# Designing a nanobody against RpoE

A glutamine stands on one helix of RpoE, between acidic aspartates and hydrophobic side chains, and several loops of the starting nanobody meet around it. RpoE, from Spirochaetota, is a sigma24 subunit of RNA polymerase. Nothing here is measured: every structure and outcome is a computed prediction.

Target: MEFVEMIVTKEKELLKDYELIEAHKKGDSEALDILLTRYKNYIFNLSYRFMHNYEDAMDLTQDVLIRVYKAIDRYEERNYFKGWLYRIISNTAINMYSKAYRRESPYLEKLEIVDDKRYNTEKEYERIYLQEKIYNASTKLKGKQRDVFILRYYENYSYKEISDILNISSDSAKSNYSYALKKMKSLLEKERTLL

Starting nanobody: QVQLVESGGGVVQTGDSLMLSCTVSGHISSYAIHGWFRQTPRKQREFVAAIVSRSDFEIYGNSVKGRFTVSRDNAKNMVYLRMNSLKPEDTAVYFCAVGNELNFRISYPSYFEYWGQGTQVTVSS

Predicted starting complex, target first:
Amino acid sequence: MEFVEMIVTKEKELLKDYELIEAHKKGDSEALDILLTRYKNYIFNLSYRFMHNYEDAMDLTQDVLIRVYKAIDRYEERNYFKGWLYRIISNTAINMYSKAYRRESPYLEKLEIVDDKRYNTEKEYERIYLQEKIYNASTKLKGKQRDVFILRYYENYSYKEISDILNISSDSAKSNYSYALKKMKSLLEKERTLL
Amino acid sequence: QVQLVESGGGVVQTGDSLMLSCTVSGHISSYAIHGWFRQTPRKQREFVAAIVSRSDFEIYGNSVKGRFTVSRDNAKNMVYLRMNSLKPEDTAVYFCAVGNELNFRISYPSYFEYWGQGTQVTVSS
Repeated sequence: MEFVEMIVTKEKELLKDYELIEAHKKGDSEALDILLTRYKNYIFNLSYRFMHNYEDAMDLTQDVLIRVYKAIDRYEERNYFKGWLYRIISNTAINMYSKAYRRESPYLEKLEIVDDKRYNTEKEYERIYLQEKIYNASTKLKGKQRDVFILRYYENYSYKEISDILNISSDSAKSNYSYALKKMKSLLEKERTLL
Repeated sequence: QVQLVESGGGVVQTGDSLMLSCTVSGHISSYAIHGWFRQTPRKQREFVAAIVSRSDFEIYGNSVKGRFTVSRDNAKNMVYLRMNSLKPEDTAVYFCAVGNELNFRISYPSYFEYWGQGTQVTVSS
């Protein structure tokens, strides 16, 4: 019994995304779970890039899974699933920020740590501080500029892949990334202080 | 450690209602999933229902959808399964379970870390 079930599960894992979605719509109780497991790293990695905090990324990931569970019966085959999923991730992240985002003060906590371990902690603090500044600047990017920055800068997707995920032209992806970099440079130059 | 104790099982007639309770003790993460499973002899555990701690989102197996309701009382650390319109096919040992880690396969028993000892439900024709 367990051996036969293992074989059937492995065969389902070979199905294409749309085949798993159709199996789910026909009542296959495992099909959606297999599909979501296939995309677990995609969902979590993007959630982390939106939230910049492990605990918030875990919360966002779970909220995304729930939204997919609610919305998948309305998924149309002509859609690119990875792009459809990206839209859920990004929209859920925006909603999480607007409702009950708690602001932590990691800068103050890290300053206290720096005082305790001066030499090595100073270099670690500089890296953490730069990462926080890059993140904060990236949240000021709008729409597709932020999407392309996240996908290109953090996740290293090609412009062709970004084009498919966001349903834009490759030229538009390149333009949005170029403008995002200009804006990021401007924002980070204003924050560059050694005073 | 998490510990789970089911109660409320018993013998009932076809068409009756029954409510199972699960007392949950120990540390539960904000994204924990509380599940109900059932098992008959010589069969694998069947997914019945789950509730997600963070959102109270309810998930049901196809065989019980519309008849069973899962719920929580967070103040009492209790999870409930209300079973309406019971059928002889619902006769089984019912288990509550907790997945305390983020879980992408909600209906799979292997992804639940903690299990109760089970309570028998018997539905007479």

Numbering runs sequentially along each chain, not by an antibody scheme. Each mutant is built on the running best and compared with it. Replacements are always in the binder, and the residues they contact belong to the target.

## Mutant 1

Q: Tyrosine 31 in CDR1 touches the target's Met58 and Gln62, and phenylalanine 104 in CDR3 lies against Leu36, Lys40, Thr61 and Leu65. What follows from tyrosine 31 to leucine with phenylalanine 104 to histidine?

A: The mutant ranks far worse and cannot be placed reliably. Either replacement could be responsible.

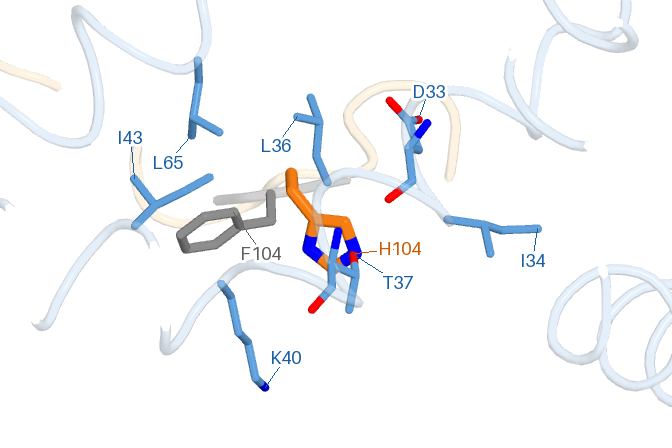
Phenylalanine 104 to histidine, overlaid on the earlier pose near Leu36, Lys40 and Leu65, with the old side chain gray, the new one orange and target residues blue. Only one of the repeated predictions is pictured each time, with dashes for its possible hydrogen bonds; the discussion ignores those that don't recur across predictions.

## Mutant 2

Q: Isoleucine 59 in CDR2 rests on the target's Tyr69. How does isoleucine 59 to alanine fare?

A: It is predicted to diminish binding. Alanine seems too short to reach the ring, and the binder's Phe104 also loses the target's Leu36.

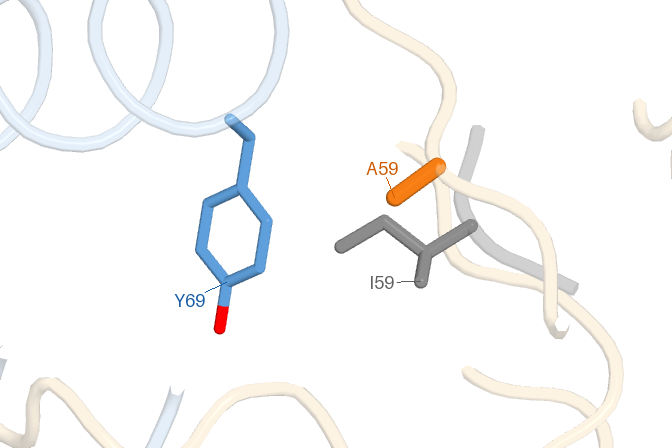
Isoleucine 59 to alanine, beside Tyr69.

## Mutant 3

Q: Isoleucine 33 in CDR1 grazes the target's Gln62, and serine 55 in CDR2 grazes Ile66. What about isoleucine 33 to aspartate with serine 55 to glycine?

A: The pair is computed to be strongly unfavorable, with no dependable pose. Such faint contacts do not explain this, though the replacements may disturb the loops.

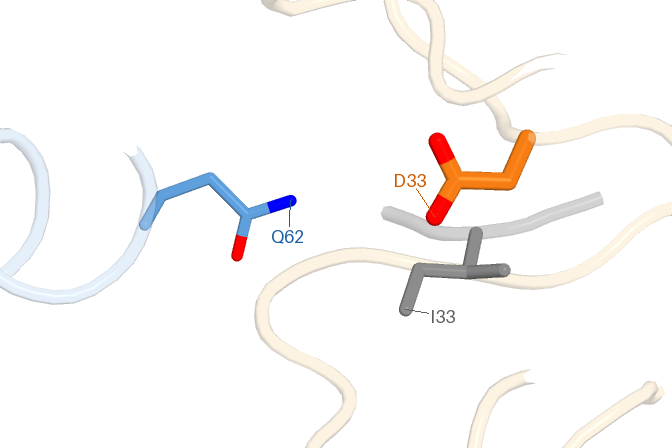
Isoleucine 33 to aspartate, near Gln62.

## Mutant 4

Q: Tyrosine 108 in CDR3 leans on the target's Glu30 and Asp33, while serine 55 hardly reaches Ile66. What comes of serine 55 to glutamine with tyrosine 108 to phenylalanine?

A: This mutant is superior by the score and becomes the running best. Gln55 meets the target's Gln62 and hydrogen-bonds to Asp63, while Phe108 adds Ile34 to the tyrosine's contacts. Longer polar reach and a more hydrophobic ring may both help.

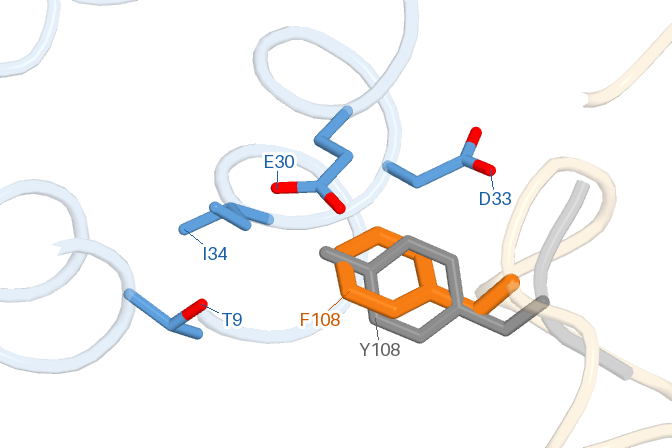
Tyrosine 108 to phenylalanine, among Glu30, Asp33 and Ile34.

## Mutant 5

Q: Tyrosine 31 now contacts the target's Met58, Asp59 and Gln62, with hydrogen bonds to Asp59, Gln62 and the Glu55 backbone. What does tyrosine 31 to phenylalanine do?

A: It is predicted to diminish binding sharply. Phe31 holds no lasting contact, and the binder's Val52 leaves the target's Gln62 and Ile66. Only a hydroxyl is removed, so its hydrogen bonding probably helps seat the loop.

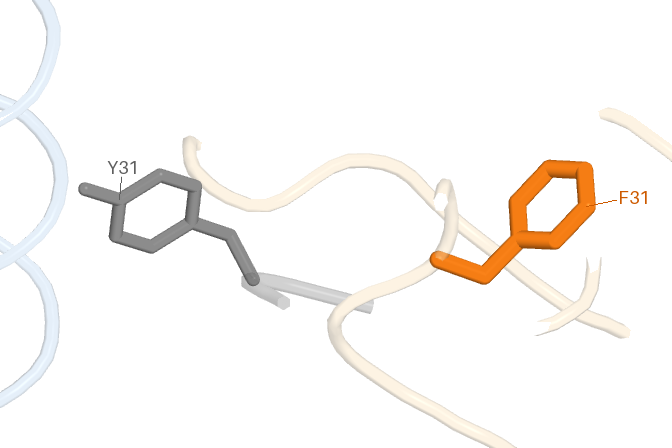
Tyrosine 31 to phenylalanine, with the old binder overlaid on the new pose.

## Mutant 6

Q: Leucine 102 in CDR3 nestles against the target's Met58, Thr61 and Gln62. How does leucine 102 to glycine compare?

A: It ranks worse. Glycine keeps none of these contacts, presumably leaving a gap against the helix.

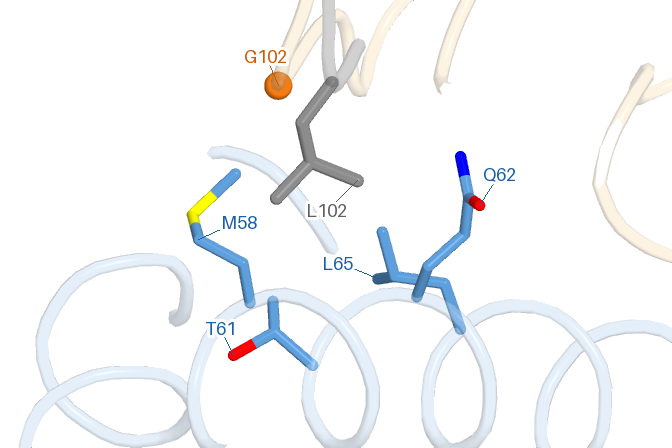
Leucine 102 to glycine, facing Met58, Thr61 and Gln62.

## Mutant 7

Q: Glutamine 55 engages the target's Gln62 and Asp63, and leucine 102 covers Met58, Thr61 and Gln62. What happens with glutamine 55 to asparagine and leucine 102 to phenylalanine?

A: The result is inferior by the score. Phe102 keeps the leucine's partners, while the shorter Asn55 retains Asp63 but loses Gln62. The binder's Phe57 also slips off the target's Tyr69. These losses may explain the drop, but neither replacement is isolated.

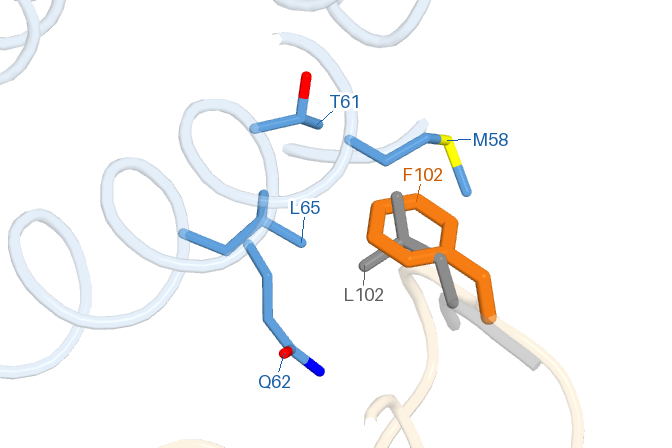
Leucine 102 to phenylalanine, against Met58, Thr61 and Gln62.

## Mutant 8

Q: Starting from those same contacts, what about glutamine 55 to glycine with leucine 102 to histidine?

A: This pairing ranks much worse. Gly55 has no stable partner, and His102 keeps only the target's Met58. A lost hydrogen bond and a polar ring on a partly hydrophobic patch could both contribute.

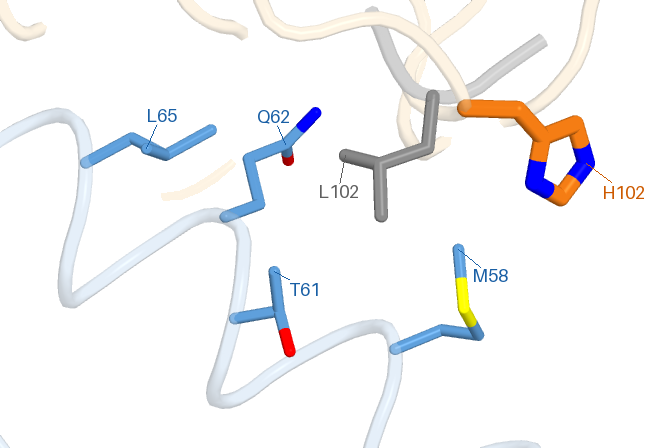
Leucine 102 to histidine, near Met58, Thr61 and Gln62.

## Mutant 9

Q: Serine 30 in CDR1 brushes the target's Gln62, and phenylalanine 57 in CDR2 spans Ile66, Tyr69 and Lys70. How do serine 30 to asparagine and phenylalanine 57 to leucine fare?

A: Together they are computed to be unfavorable. Asn30 stays marginal, and Leu57 loses Tyr69. The missing contact between rings is a plausible cause.

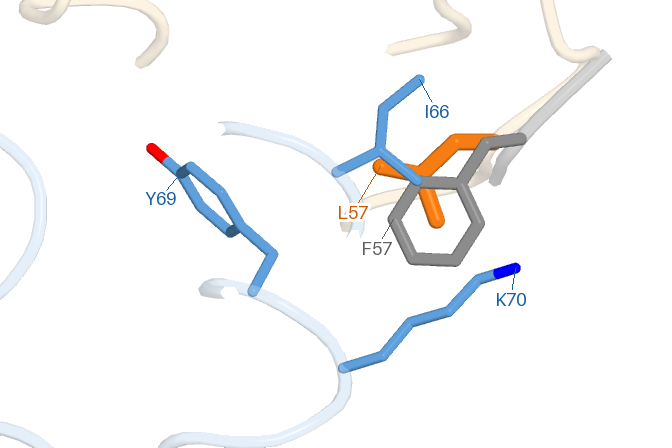
Phenylalanine 57 to leucine, beside Ile66, Tyr69 and Lys70.

## Mutant 10

Q: Valine 52 in CDR2 touches the target's Gln62 and Ile66. What is the effect of valine 52 to leucine?

A: The ranking is about level, so the running best stays. Leu52 keeps both partners, suggesting room for a larger side chain. Elsewhere, the binder's Phe108 gains Thr9 and its Leu102 loses Gln62.

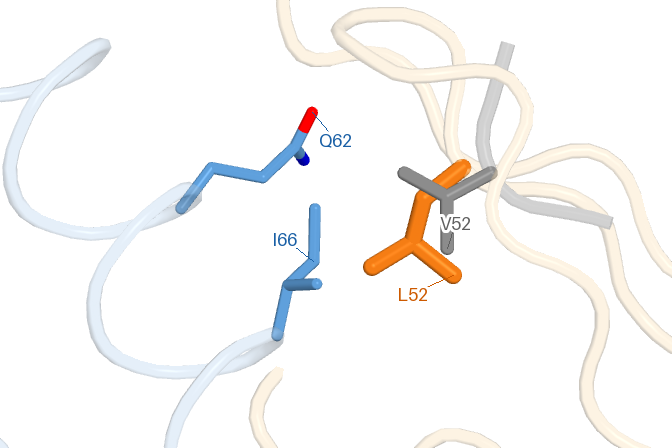
Valine 52 to leucine, next to Gln62 and Ile66.

## Mutant 11

Q: Phenylalanine 104 contacts the target's Lys40, Thr61 and Leu65, and phenylalanine 108 contacts Glu30, Asp33 and Ile34. What follows from phenylalanine 104 to threonine with phenylalanine 108 to aspartate?

A: The mutant is inferior by the score. Thr104 touches Leu36 and Leu65 and hydrogen-bonds to Thr37, but loses Lys40 and Thr61. Asp108 only skims Asp33. Lost ring surface and repulsion between acids are likely costs.

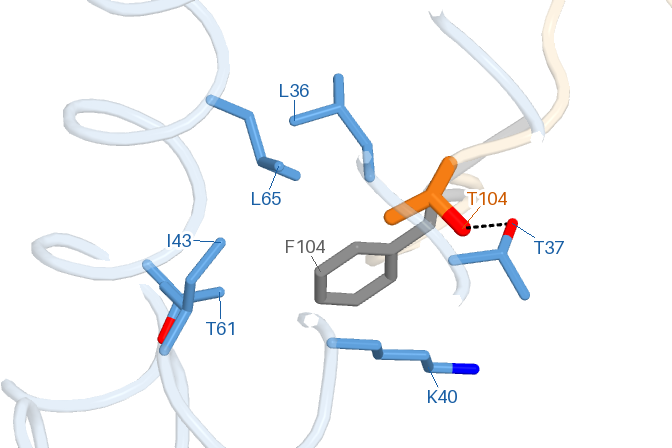
Phenylalanine 104 to threonine, among Leu36, Thr37 and Leu65.

## Mutant 12

Q: Arginine 54 in CDR2 forms salt bridges with the target's Asp59 and Asp63, and isoleucine 59 touches Tyr69. What about arginine 54 to lysine with isoleucine 59 to phenylalanine?

A: A large loss of binding is predicted. Lys54 bridges only Asp59, perhaps because it lacks arginine's broad charged tip. Phe59 reaches Ile66 and Tyr69, possibly crowding the binder's Phe57, which loses Tyr69. The binder's Arg105 also loses its salt bridge to the target's Glu13.

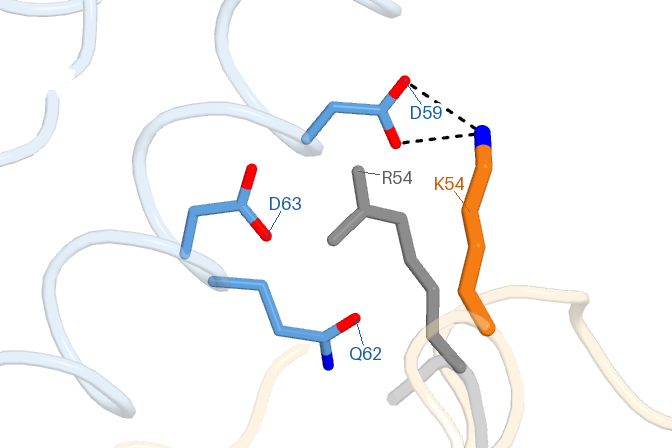
Arginine 54 to lysine, near Asp59 and Asp63.

## Mutant 13

Q: Serine 107 in CDR3 hydrogen-bonds to the target's Asp33 and Ser29 backbone, and glutamine 55 to Asp63. What comes of glutamine 55 to tyrosine with serine 107 to asparagine?

A: The mutant ranks far worse, and its pose is uncertain. Either larger side chain might disrupt closely fitted hydrogen bonds.

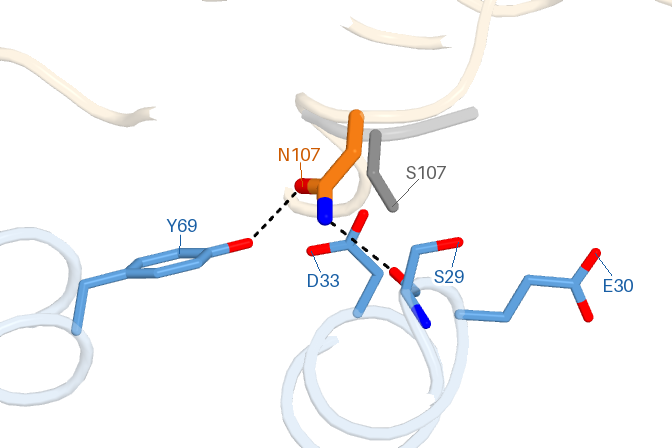
Serine 107 to asparagine, near Ser29 and Asp33.

## Mutant 14

Q: Tyrosine 31 binds along the target's Glu55 to Gln62, and phenylalanine 104 meets Lys40, Thr61 and Leu65. How do tyrosine 31 to phenylalanine and phenylalanine 104 to methionine compare?

A: They are greatly inferior by the score, with no trustworthy placement. Phe31 alone is already costly, so this says little about methionine.

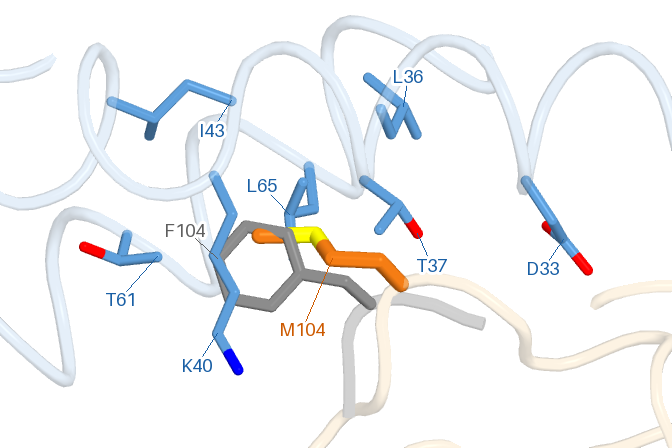
Phenylalanine 104 to methionine, near Lys40, Thr61 and Leu65.

## Mutant 15

Q: Phenylalanine 104 sits by the target's Lys40 and Leu65, and serine 107 bonds to Ser29 and Asp33. What happens with phenylalanine 104 to arginine and serine 107 to isoleucine?

A: The combination is computed to be highly unfavorable, and no convincing pose emerges. Arginine would bring positive charge near Lys40, and isoleucine has no hydroxyl to offer, so either may be at fault.

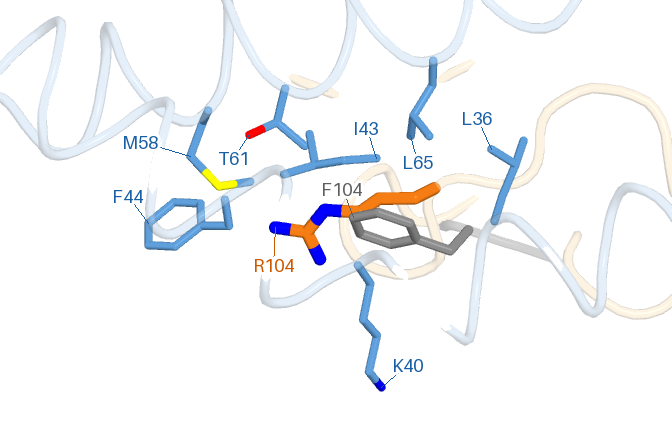
Phenylalanine 104 to arginine, near Leu36, Lys40 and Leu65.

## Mutant 16

Q: Serine 30 makes only glancing contact with the target's Gln62. What does serine 30 to arginine do?

A: It is predicted to boost binding and joins the running best. Arg30 forms a salt bridge with Asp59, so length and positive charge apparently suit this acidic edge. The binder's Arg54 also settles against Asp63, while its Val52 loses Ile66.

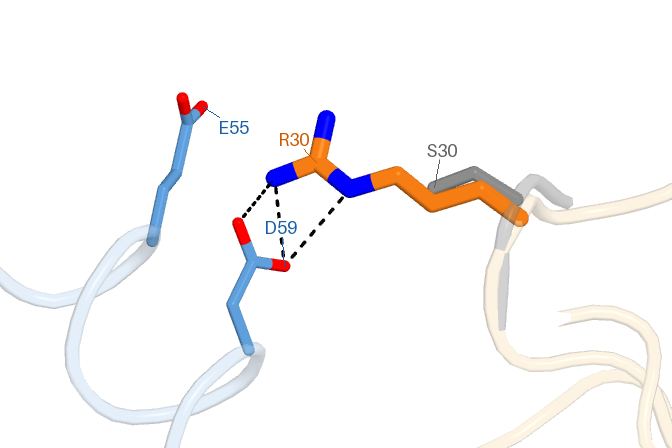
Serine 30 to arginine, near Glu55 and Asp59.

## Mutant 17

Q: Alanine 32 in CDR1 has no regular target contact, and leucine 102 touches the target's Met58, Thr61 and Gln62. What about alanine 32 to glycine with leucine 102 to phenylalanine?

A: The pair ranks worse. Gly32 stays out of contact, and Phe102 keeps the same partners. The binder's Val52 regains Ile66, but its Arg54 packs less against Asp63 and its Ile106 leaves Tyr69. Glycine may loosen CDR1, though that is untested alone.

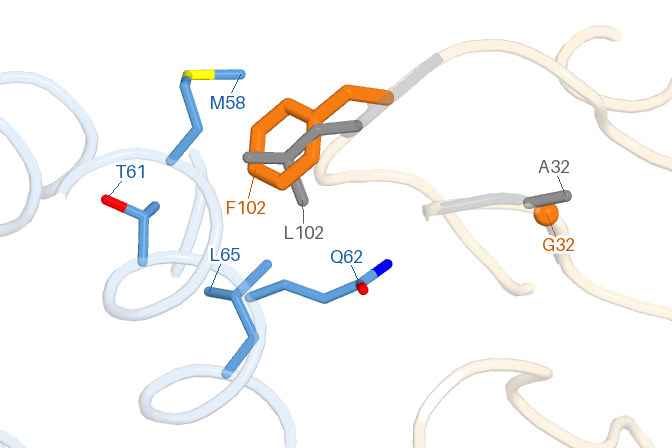
Leucine 102 to phenylalanine and alanine 32 to glycine, with Met58, Thr61 and Gln62.

## Mutant 18

Q: Phenylalanine 112 in CDR3 has no regular target contact, and leucine 102 still touches Met58, Thr61 and Gln62. What about leucine 102 to phenylalanine with phenylalanine 112 to tyrosine?

A: This mutant ranks better and becomes the running best. Phe102 and the binder's Ile106 both gain the target's Leu65, while Tyr112 stays out of contact. The binder's Val52 loses Gln62, and its Phe104 and Arg105 lose Thr37. Fuller packing may help, but Phe102 also appears in two inferior mutants, so it cannot take sole credit.

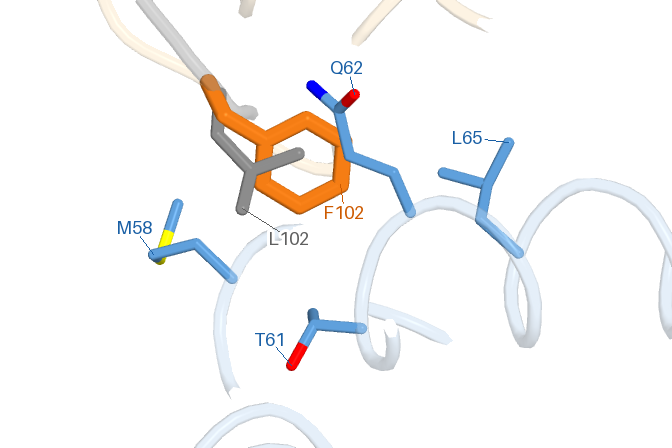
Leucine 102 to phenylalanine, with Met58, Thr61, Gln62 and Leu65.

## What this target wants

Mutant 18 is the overall best, ranking far better than the start, with a confidently predicted interface. It carries Arg30, Gln55, Phe102, Phe108 and Tyr112.

Final nanobody: QVQLVESGGGVVQTGDSLMLSCTVSGHISRYAIHGWFRQTPRKQREFVAAIVSRQDFEIYGNSVKGRFTVSRDNAKNMVYLRMNSLKPEDTAVYFCAVGNEFNFRISFPSYYEYWGQGTQVTVSS

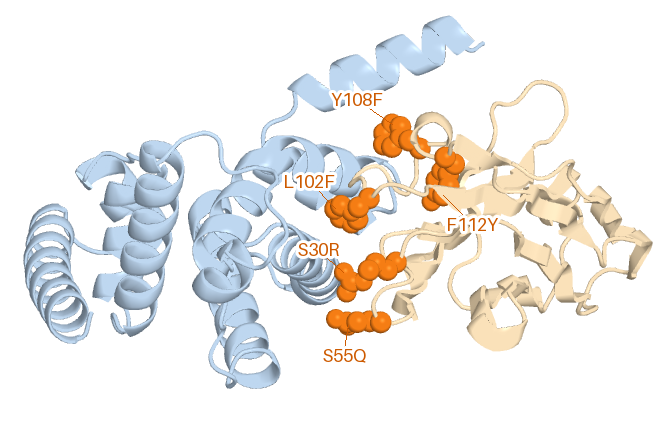
The final complex, with the target pale blue, the binder pale orange and the side chains that differ from the start as orange spheres.

The predictions favor arginines at binder positions 30 and 54 for the target's Asp59 and Asp63, with glutamine at 55 bonding to Asp63. They favor tyrosine at 31, by Met58 and Gln62, and hydrophobic bulk at 102 and 104, around Thr61 and Leu65. The binder's Phe57 and Ile59 cover the target's Tyr69. Its Ser107 and Phe108 suit the region around Asp33, and its Arg105 pairs with Glu13.

The clearest things to avoid, each tested alone, are removing the hydroxyl at 31 and cutting back the side chains at 59 or 102. Paired replacements also suggest avoiding lysine at 54, leucine at 57, polar residues at 104, larger ones at 107 and an acid at 108.